# Reading nanobody mutations against a DUF4258 protein

The target is a DUF4258 domain-containing protein from the TACK group.

Target sequence: MLKYTKHGKRRAVERGISEDMILEAILEPTYAYYDLSTGATVVFKKLDEKHLLVVYSREEDEVKVITTFITSVAQELIDRKLKSSVWVRVK

Starting nanobody: EVQLVESGGGVVQPGGSLRLSCAASGFTISRNFMYWYRQAAGIERELIARINRDGRTLYVDSVKGRFTISRDNSENTMYLQMNSLRAEDTGLYYCAKSDLHLSRIGPGLIWGQGTLVTVSS

Predicted starting complex, target first:
Amino acid sequence: MLKYTKHGKRRAVERGISEDMILEAILEPTYAYYDLSTGATVVFKKLDEKHLLVVYSREEDEVKVITTFITSVAQELIDRKLKSSVWVRVK
Amino acid sequence: EVQLVESGGGVVQPGGSLRLSCAASGFTISRNFMYWYRQAAGIERELIARINRDGRTLYVDSVKGRFTISRDNSENTMYLQMNSLRAEDTGLYYCAKSDLHLSRIGPGLIWGQGTLVTVSS
Repeated sequence: MLKYTKHGKRRAVERGISEDMILEAILEPTYAYYDLSTGATVVFKKLDEKHLLVVYSREEDEVKVITTFITSVAQELIDRKLKSSVWVRVK
Repeated sequence: EVQLVESGGGVVQPGGSLRLSCAASGFTISRNFMYWYRQAAGIERELIARINRDGRTLYVDSVKGRFTISRDNSENTMYLQMNSLRAEDTGLYYCAKSDLHLSRIGPGLIWGQGTLVTVSS
């Protein structure tokens, strides 16, 4: 079902991010963007005062998780990427 | 072939209880996010409850404390226990499974046919 970059699943576990958390963000995002420079989808899922970020791509029948981390500065990142026109809001 | 068959709907008085079932075939319910939605006449389907693969649940405020989602993995069946039913709970109840391949953003859902719940005074 979910695929990961090399070492990506290990890094997610080290960061305390379970596969169910990743799936929840992909299936039930708080915010979603398309990254014009890479073609990836970027989703945020609100976690109390922080957000889980998941970057993934769709390849035929697979969803590949490229990166994931928890951040307290989601709005600053979103504002920067929207201002530079790298991201387009899709949710 | 993926199939979802809801059952257990019927007519009940306010304050009553019903237990809905969602029998699944063609996939394993414990490997999927599973959902209950309902649809009253003239409005869009609304999410009411979800159960994750690890058994963690989510309920919308209007049903919290009254409805309980559960599953029996050995029977590949999901349930919705509905207590303290109100007139506004009347509607067609659907179970659904997530499908990452059907949606670009958010859950792509595969739906059952629905089971009707009528709460009449």

Residues are numbered sequentially along each chain, without an antibody numbering scheme. On the target, a helix presents acidic Glu19, Asp20, Glu24 and Glu28 around hydrophobic Leu23 and Leu27. Nearby strands contribute Ala32, Tyr34, Tyr56, Arg58, Val63 and Val90. The nanobody's first two binding loops, CDR1 and CDR2, face the helix, while CDR3 reaches from the helix to the strands.

Every structure and every effect on binding described here is computed rather than measured. Each mutant is compared with the parent sequence, meaning the best design so far, and mutations are always in the binder.

## Mutant 1: Leu102Gly

What happens when a CDR3 leucine loses its side chain?

Prediction: The mutant ranks about the same, and the parent sequence stays.

Leu102 has no steady target contact, and glycine only grazes target Arg58, so there is probably little to lose here. Binder Ile105 also stops touching target Ala32 and Lys91, with no evident net cost.

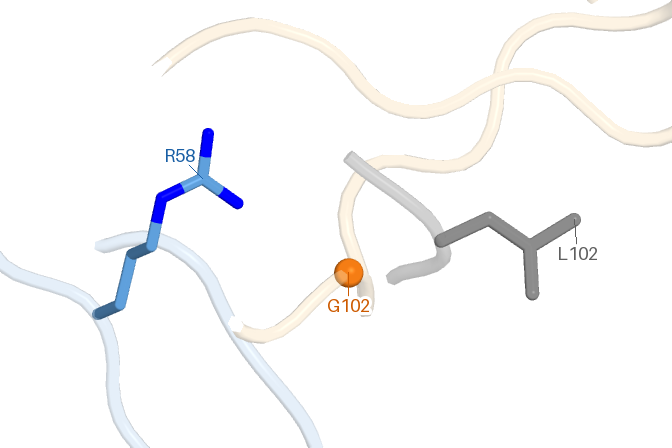
Leu102Gly near target Arg58, with the old side chain gray, the new one orange and target residues blue. These views use one predicted model apiece and draw its polar contacts as dashes; the text goes by what most predictions agree on, which may be fewer bonds.

## Mutant 2: Asp54Lys/Gly106Leu

How does a charge reversal in CDR2 combine with a new side chain in CDR3?

Prediction: The pair is predicted to stabilize the complex, and this becomes the parent sequence.

Binder Asp54 holds a negative charge close to target Asp20, whereas lysine forms a salt bridge with it. Gly106 hardly reaches the target, while leucine rests against target Val90. Neighbouring binder Ile105 trades target Ala32 and Lys91 for Tyr34 and a backbone hydrogen bond to Tyr56. Charge matching and hydrophobic packing may both help, but their contributions cannot be separated.

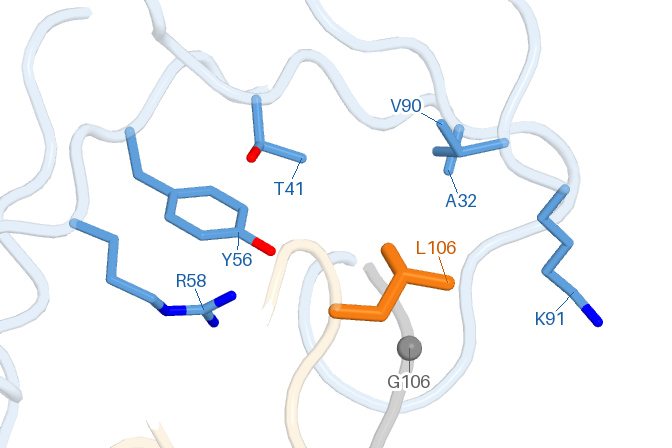
Gly106Leu with target Ala32, Tyr56, Val90 and nearby residues, the old binder overlaid on the new pose.

## Mutant 3: Ile105Met

What follows from replacing a branched CDR3 side chain with a flexible one?

Prediction: This mutant is expected to be a weaker binder and is set aside.

Methionine keeps isoleucine's contacts with target Tyr34, Tyr56 and Val90, and its backbone adds a hydrogen bond to target Thr41. The contacts do not explain the decline, though holding a more flexible side chain in place may carry a cost.

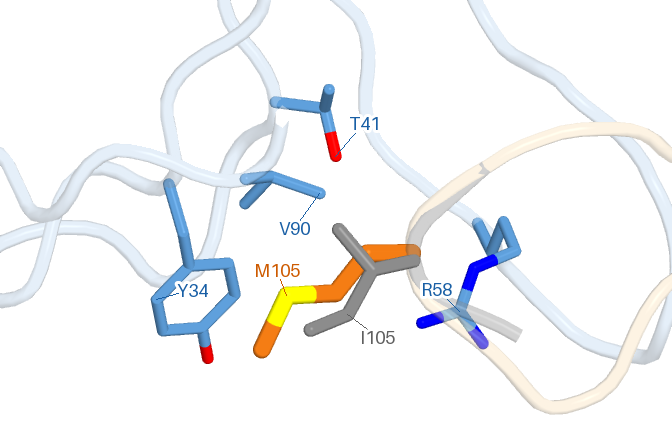
Ile105Met among target Tyr34, Thr41, Arg58 and Val90.

## Mutant 4: Phe33Glu/Arg104Tyr

What if CDR1 gains an acid while CDR3 exchanges a charge for a ring?

Prediction: The mutations are predicted to destabilize the complex severely, and neither is kept.

Binder Phe33 lies across target Leu23, Glu24, Leu27 and Glu28, and the backbone of binder Arg104 bonds to target Arg58. The mutant cannot be placed reliably, so its contacts are unknown. Glutamate seems ill suited to leucines surrounded by acids, but Arg104Tyr may contribute too.

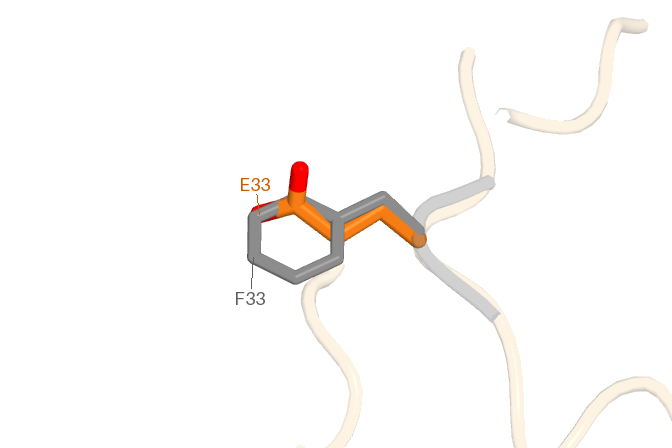
Phe33Glu, with the old binder overlaid on the new pose and no target residue near enough to draw.

## Mutant 5: Leu102Gly

How does this glycine fare with Lys54 and Leu106 in the binder?

Prediction: It is now expected to enhance affinity and is carried forward.

In this parent sequence, the backbone at position 102 hydrogen bonds to target Arg58. Glycine keeps that bond and adds one to the backbone of target Asp61, perhaps because it allows a turn that leucine resists. A mutation's effect can depend on the sequence around it.

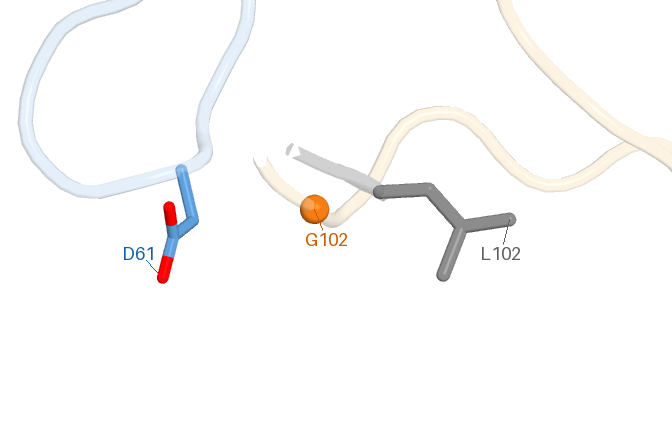
Leu102Gly beside target Asp61.

## Mutant 6: Arg50Lys

Does it matter which positive residue occupies this CDR2 position?

Prediction: Lysine ranks far lower, so arginine stays.

Arg50 forms salt bridges with both Glu24 and Glu28 of the target, while lysine retains only the one to Glu28. Arginine's broad guanidinium group can span two acids, which probably explains why preserving the charge is not enough.

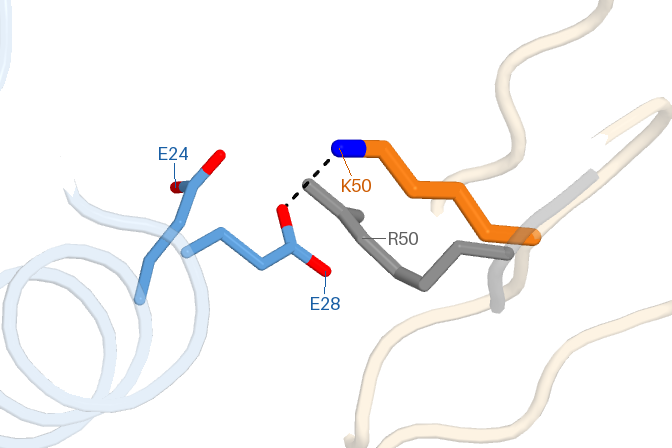
Arg50Lys with target Glu24 and Glu28.

## Mutant 7: Tyr35Arg/His101Phe

What do an arginine in CDR1 and a phenylalanine in CDR3 do together?

Prediction: They are predicted to diminish binding greatly, and both are dropped.

Binder Tyr35 leans on target Glu28 and hydrogen bonds to it. Arginine instead makes a salt bridge there and bonds to the backbone of target Leu27. Binder Phe101 sits against target Asp61 and Glu62, which histidine only skims.

However, binder Leu100 loses target Val63, and binder Ile105 loses its backbone bond to target Tyr56. Disturbing CDR3 may outweigh the new contacts, though neither mutation can be blamed alone.

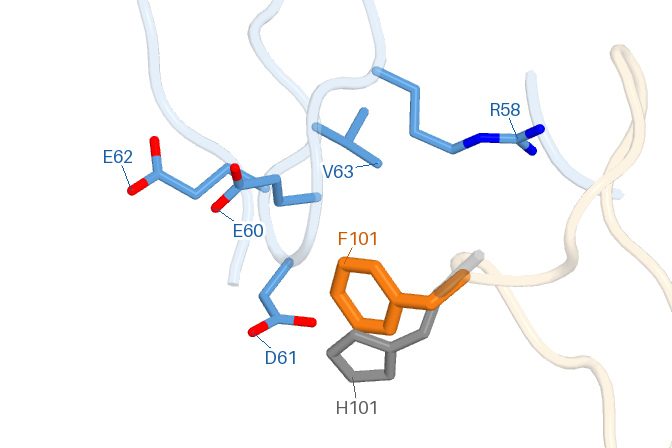
His101Phe near target Arg58, Glu60, Asp61, Glu62 and Val63.

## Mutant 8: Phe33Leu

How does a smaller hydrophobic side chain compare with this CDR1 ring?

Prediction: The mutant is expected to be a much weaker binder, leaving the parent sequence unchanged.

Of the four target helix residues under phenylalanine, leucine reaches only Leu27. Binder Asn52 gains a hydrogen bond to target Glu24, but CDR3 loses contacts with target Val63 and Tyr56. The patch appears to need the breadth of the ring as well as its hydrophobicity.

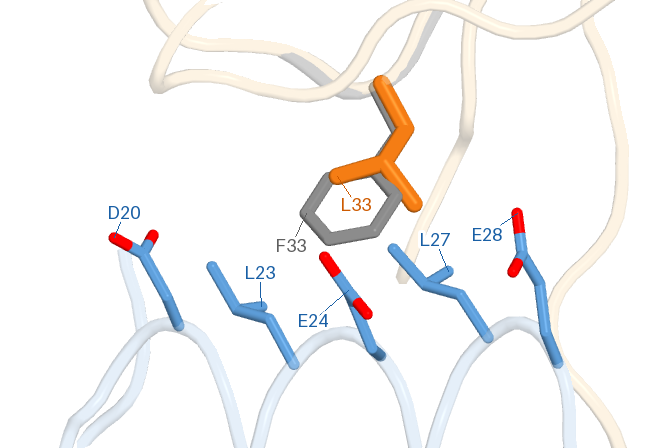
Phe33Leu facing target Asp20, Leu23, Glu24, Leu27 and Glu28.

## Mutant 9: Ile105Gly

What is the effect of removing this CDR3 side chain altogether?

Prediction: Removal is expected to reduce affinity sharply, and isoleucine is retained.

The packing against target Tyr34 and Val90 disappears, as does the backbone bond to target Tyr56. Glycine's backbone bonds to target Arg58, but binder Arg104 loses its own bond there. Isoleucine probably anchors the loop to the strands.

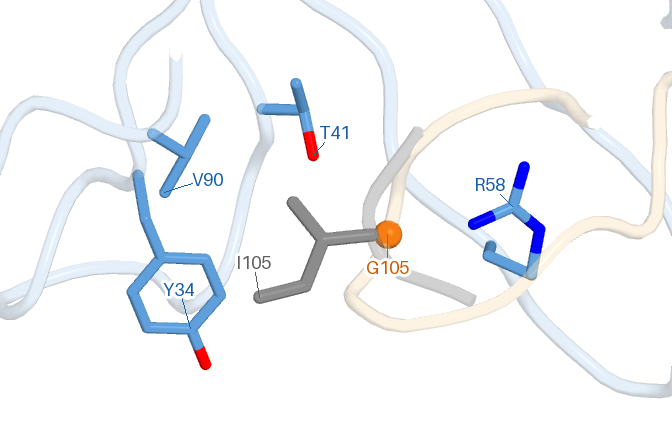
Ile105Gly with target Tyr34, Thr41, Arg58 and Val90.

## Mutant 10: Ser103Gly

What if a CDR3 serine becomes glycine?

Prediction: This mutation is predicted to boost binding and joins the parent sequence.

Neither residue does more than brush the target, and the gains appear nearby. Binder Leu100 picks up target Leu2 and Leu23, and the backbone of binder His101 bonds to target Arg58. A second consecutive glycine may let the loop settle closer.

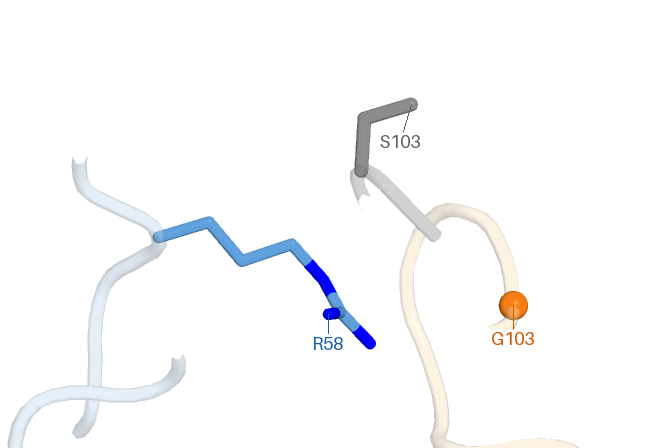
Ser103Gly near target Arg58, the old binder overlaid on the new pose.

## Mutant 11: Tyr35His

How does histidine behave in place of this CDR1 tyrosine?

Prediction: It ranks far below the parent sequence and is not adopted.

Tyrosine both packs against and hydrogen bonds to target Glu28, whereas the shorter histidine scarcely reaches it. Binder His101 and Ile105 also lose target Val63 and Tyr34, respectively. The placement of tyrosine's ring and hydroxyl seems important.

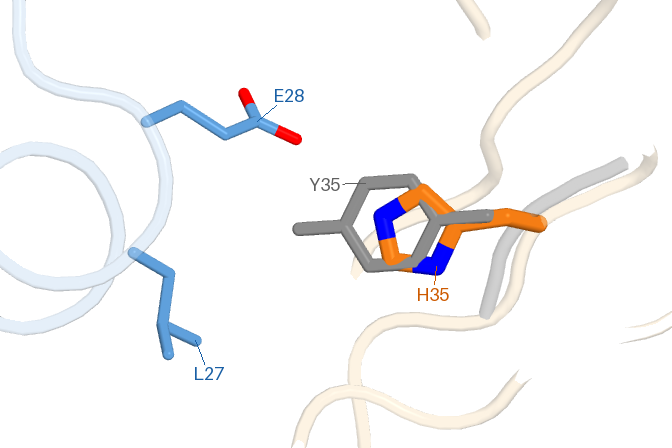
Tyr35His beside target Leu27 and Glu28.

## Mutant 12: Leu106Phe

What does an aromatic ring do at this CDR3 position?

Prediction: Phenylalanine is predicted to destabilize the complex, so leucine remains.

Both side chains touch target Ala32 and Val90, so the added bulk brings no new partner. Meanwhile, binder Tyr35 loses its packing against target Glu28, and binder Leu100 and His101 each lose a contact with target Val63. The ring may nudge the nanobody out of position.

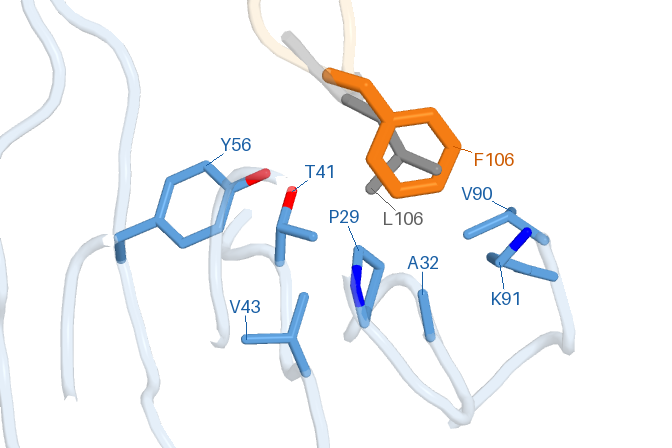
Leu106Phe among target residues including Pro29, Ala32, Tyr56 and Val90.

## Mutant 13: Phe33His

How does a polar ring compare with phenylalanine in CDR1?

Prediction: Histidine is expected to reduce affinity greatly and is discarded.

Like leucine, it keeps only target Leu27 out of four partners. Binder Arg53 also loses its salt bridge to target Glu19. Aromatic character alone appears insufficient when the ring is smaller and more polar.

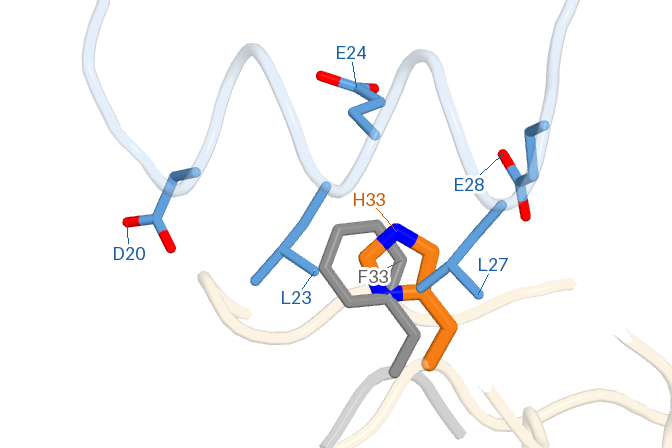
Phe33His facing target Asp20, Leu23, Glu24, Leu27 and Glu28.

## Mutant 14: Phe33Tyr

What changes when the same phenylalanine gains a hydroxyl?

Prediction: Binding is expected to be about unchanged, and the parent sequence keeps phenylalanine.

Tyrosine covers all four helix residues and adds a hydrogen bond to target Glu24, while binder Tyr35 loses its packing against target Glu28. This supports the idea that the six-membered ring matters most. An extra hydrogen bond need not bring a net gain.

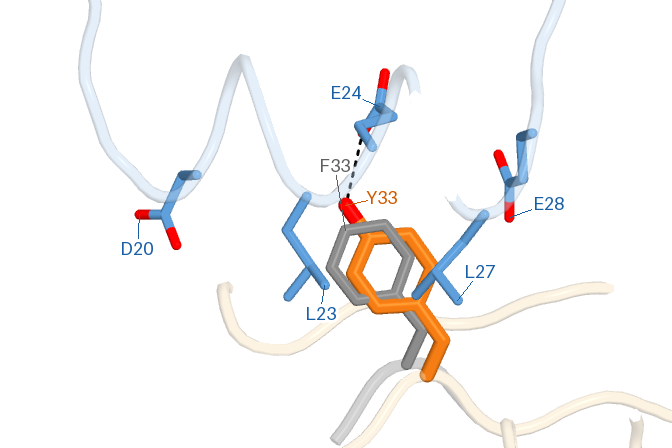
Phe33Tyr with target Asp20, Leu23, Glu24, Leu27 and Glu28.

## Mutant 15: Arg53Tyr/Gly103Met

What results from placing tyrosine in CDR2 and methionine in CDR3?

Prediction: The double mutant ranks much lower and is not carried forward.

Binder Arg53 forms salt bridges with target Glu19 and Asp20. Tyrosine touches target Asp20 and Leu23 and bonds to the Asp20 backbone, but offers no charge. Binder Lys54 loses its salt bridge too.

The backbone of binder Met103 bonds to target Arg58, while binder Leu100 shifts from target Leu2 and Val63 to Leu27. Lost charge pairing, a reshaped loop or both could be responsible.

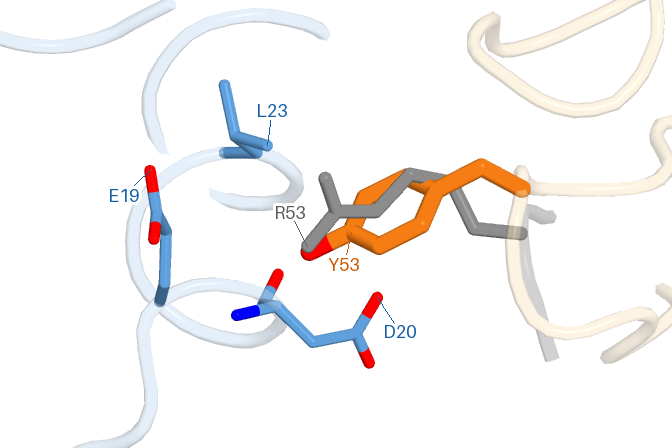
Arg53Tyr beside target Glu19, Asp20 and Leu23.

## Mutant 16: Lys54Asp/Leu106Val

What if position 54 returns to aspartate while position 106 is shortened?

Prediction: This is expected to be a far weaker binder, so the parent sequence stands.

Aspartate replaces the salt bridge to target Asp20 with a close pair of negative charges. Valine touches target Pro29 instead of Ala32 and Val90. The result agrees with Mutant 2, but the two positions again change together, so their shares remain unknown.

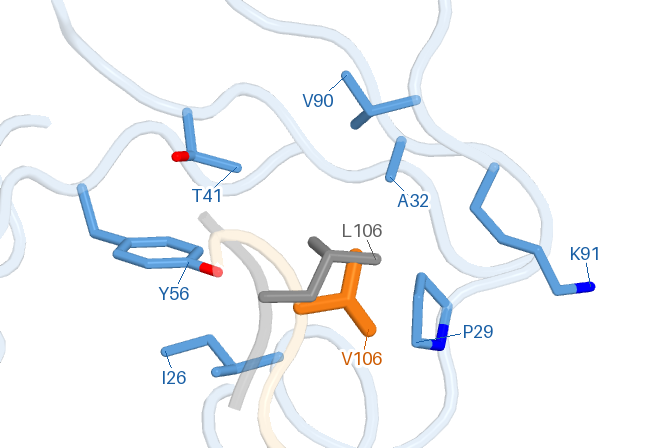
Leu106Val among target residues including Ile26, Pro29, Ala32 and Val90.

## Asp54Lys/Leu102Gly/Ser103Gly/Gly106Leu

The best design overall is Mutant 10, which carries these four mutations. It ranks far higher than the starting nanobody, and its interface is predicted with confidence.

Final sequence: EVQLVESGGGVVQPGGSLRLSCAASGFTISRNFMYWYRQAAGIERELIARINRKGRTLYVDSVKGRFTISRDNSENTMYLQMNSLRAEDTGLYYCAKSDLHGGRILPGLIWGQGTLVTVSS

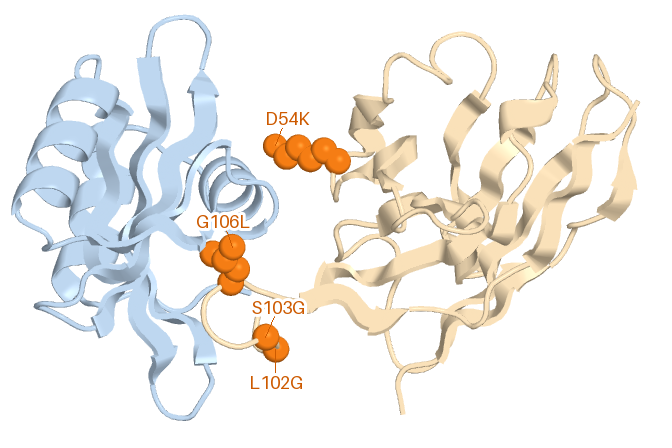
The whole final complex, with the target pale blue, the binder pale orange and side chains that differ from the start as orange spheres.

## What this target wants from a binder

Against the target helix, the predictions favor a broad aromatic ring, phenylalanine or tyrosine, at binder position 33. Around it they favor partners for the target's acids: binder Tyr35 for Glu28, Arg50 for Glu24 and Glu28, Arg53 for Glu19 and Asp20, and Lys54 for Asp20. The evidence for positions 53 and 54 comes only from double mutants.

Against the strands, they favor medium-sized, branched hydrophobic side chains, with binder Ile105 on target Tyr34 and Val90, and binder Leu106 on target Ala32 and Val90. Glycines at binder positions 102 and 103 appear to help the CDR3 backbone bond to the target and let binder Leu100 meet target Leu2, Leu23 and Val63.

The predictions argue against smaller residues at binder positions 33 and 35, lysine at 50, methionine or glycine at 105, and phenylalanine at 106. Negative charges facing the acidic helix are probably best avoided as well.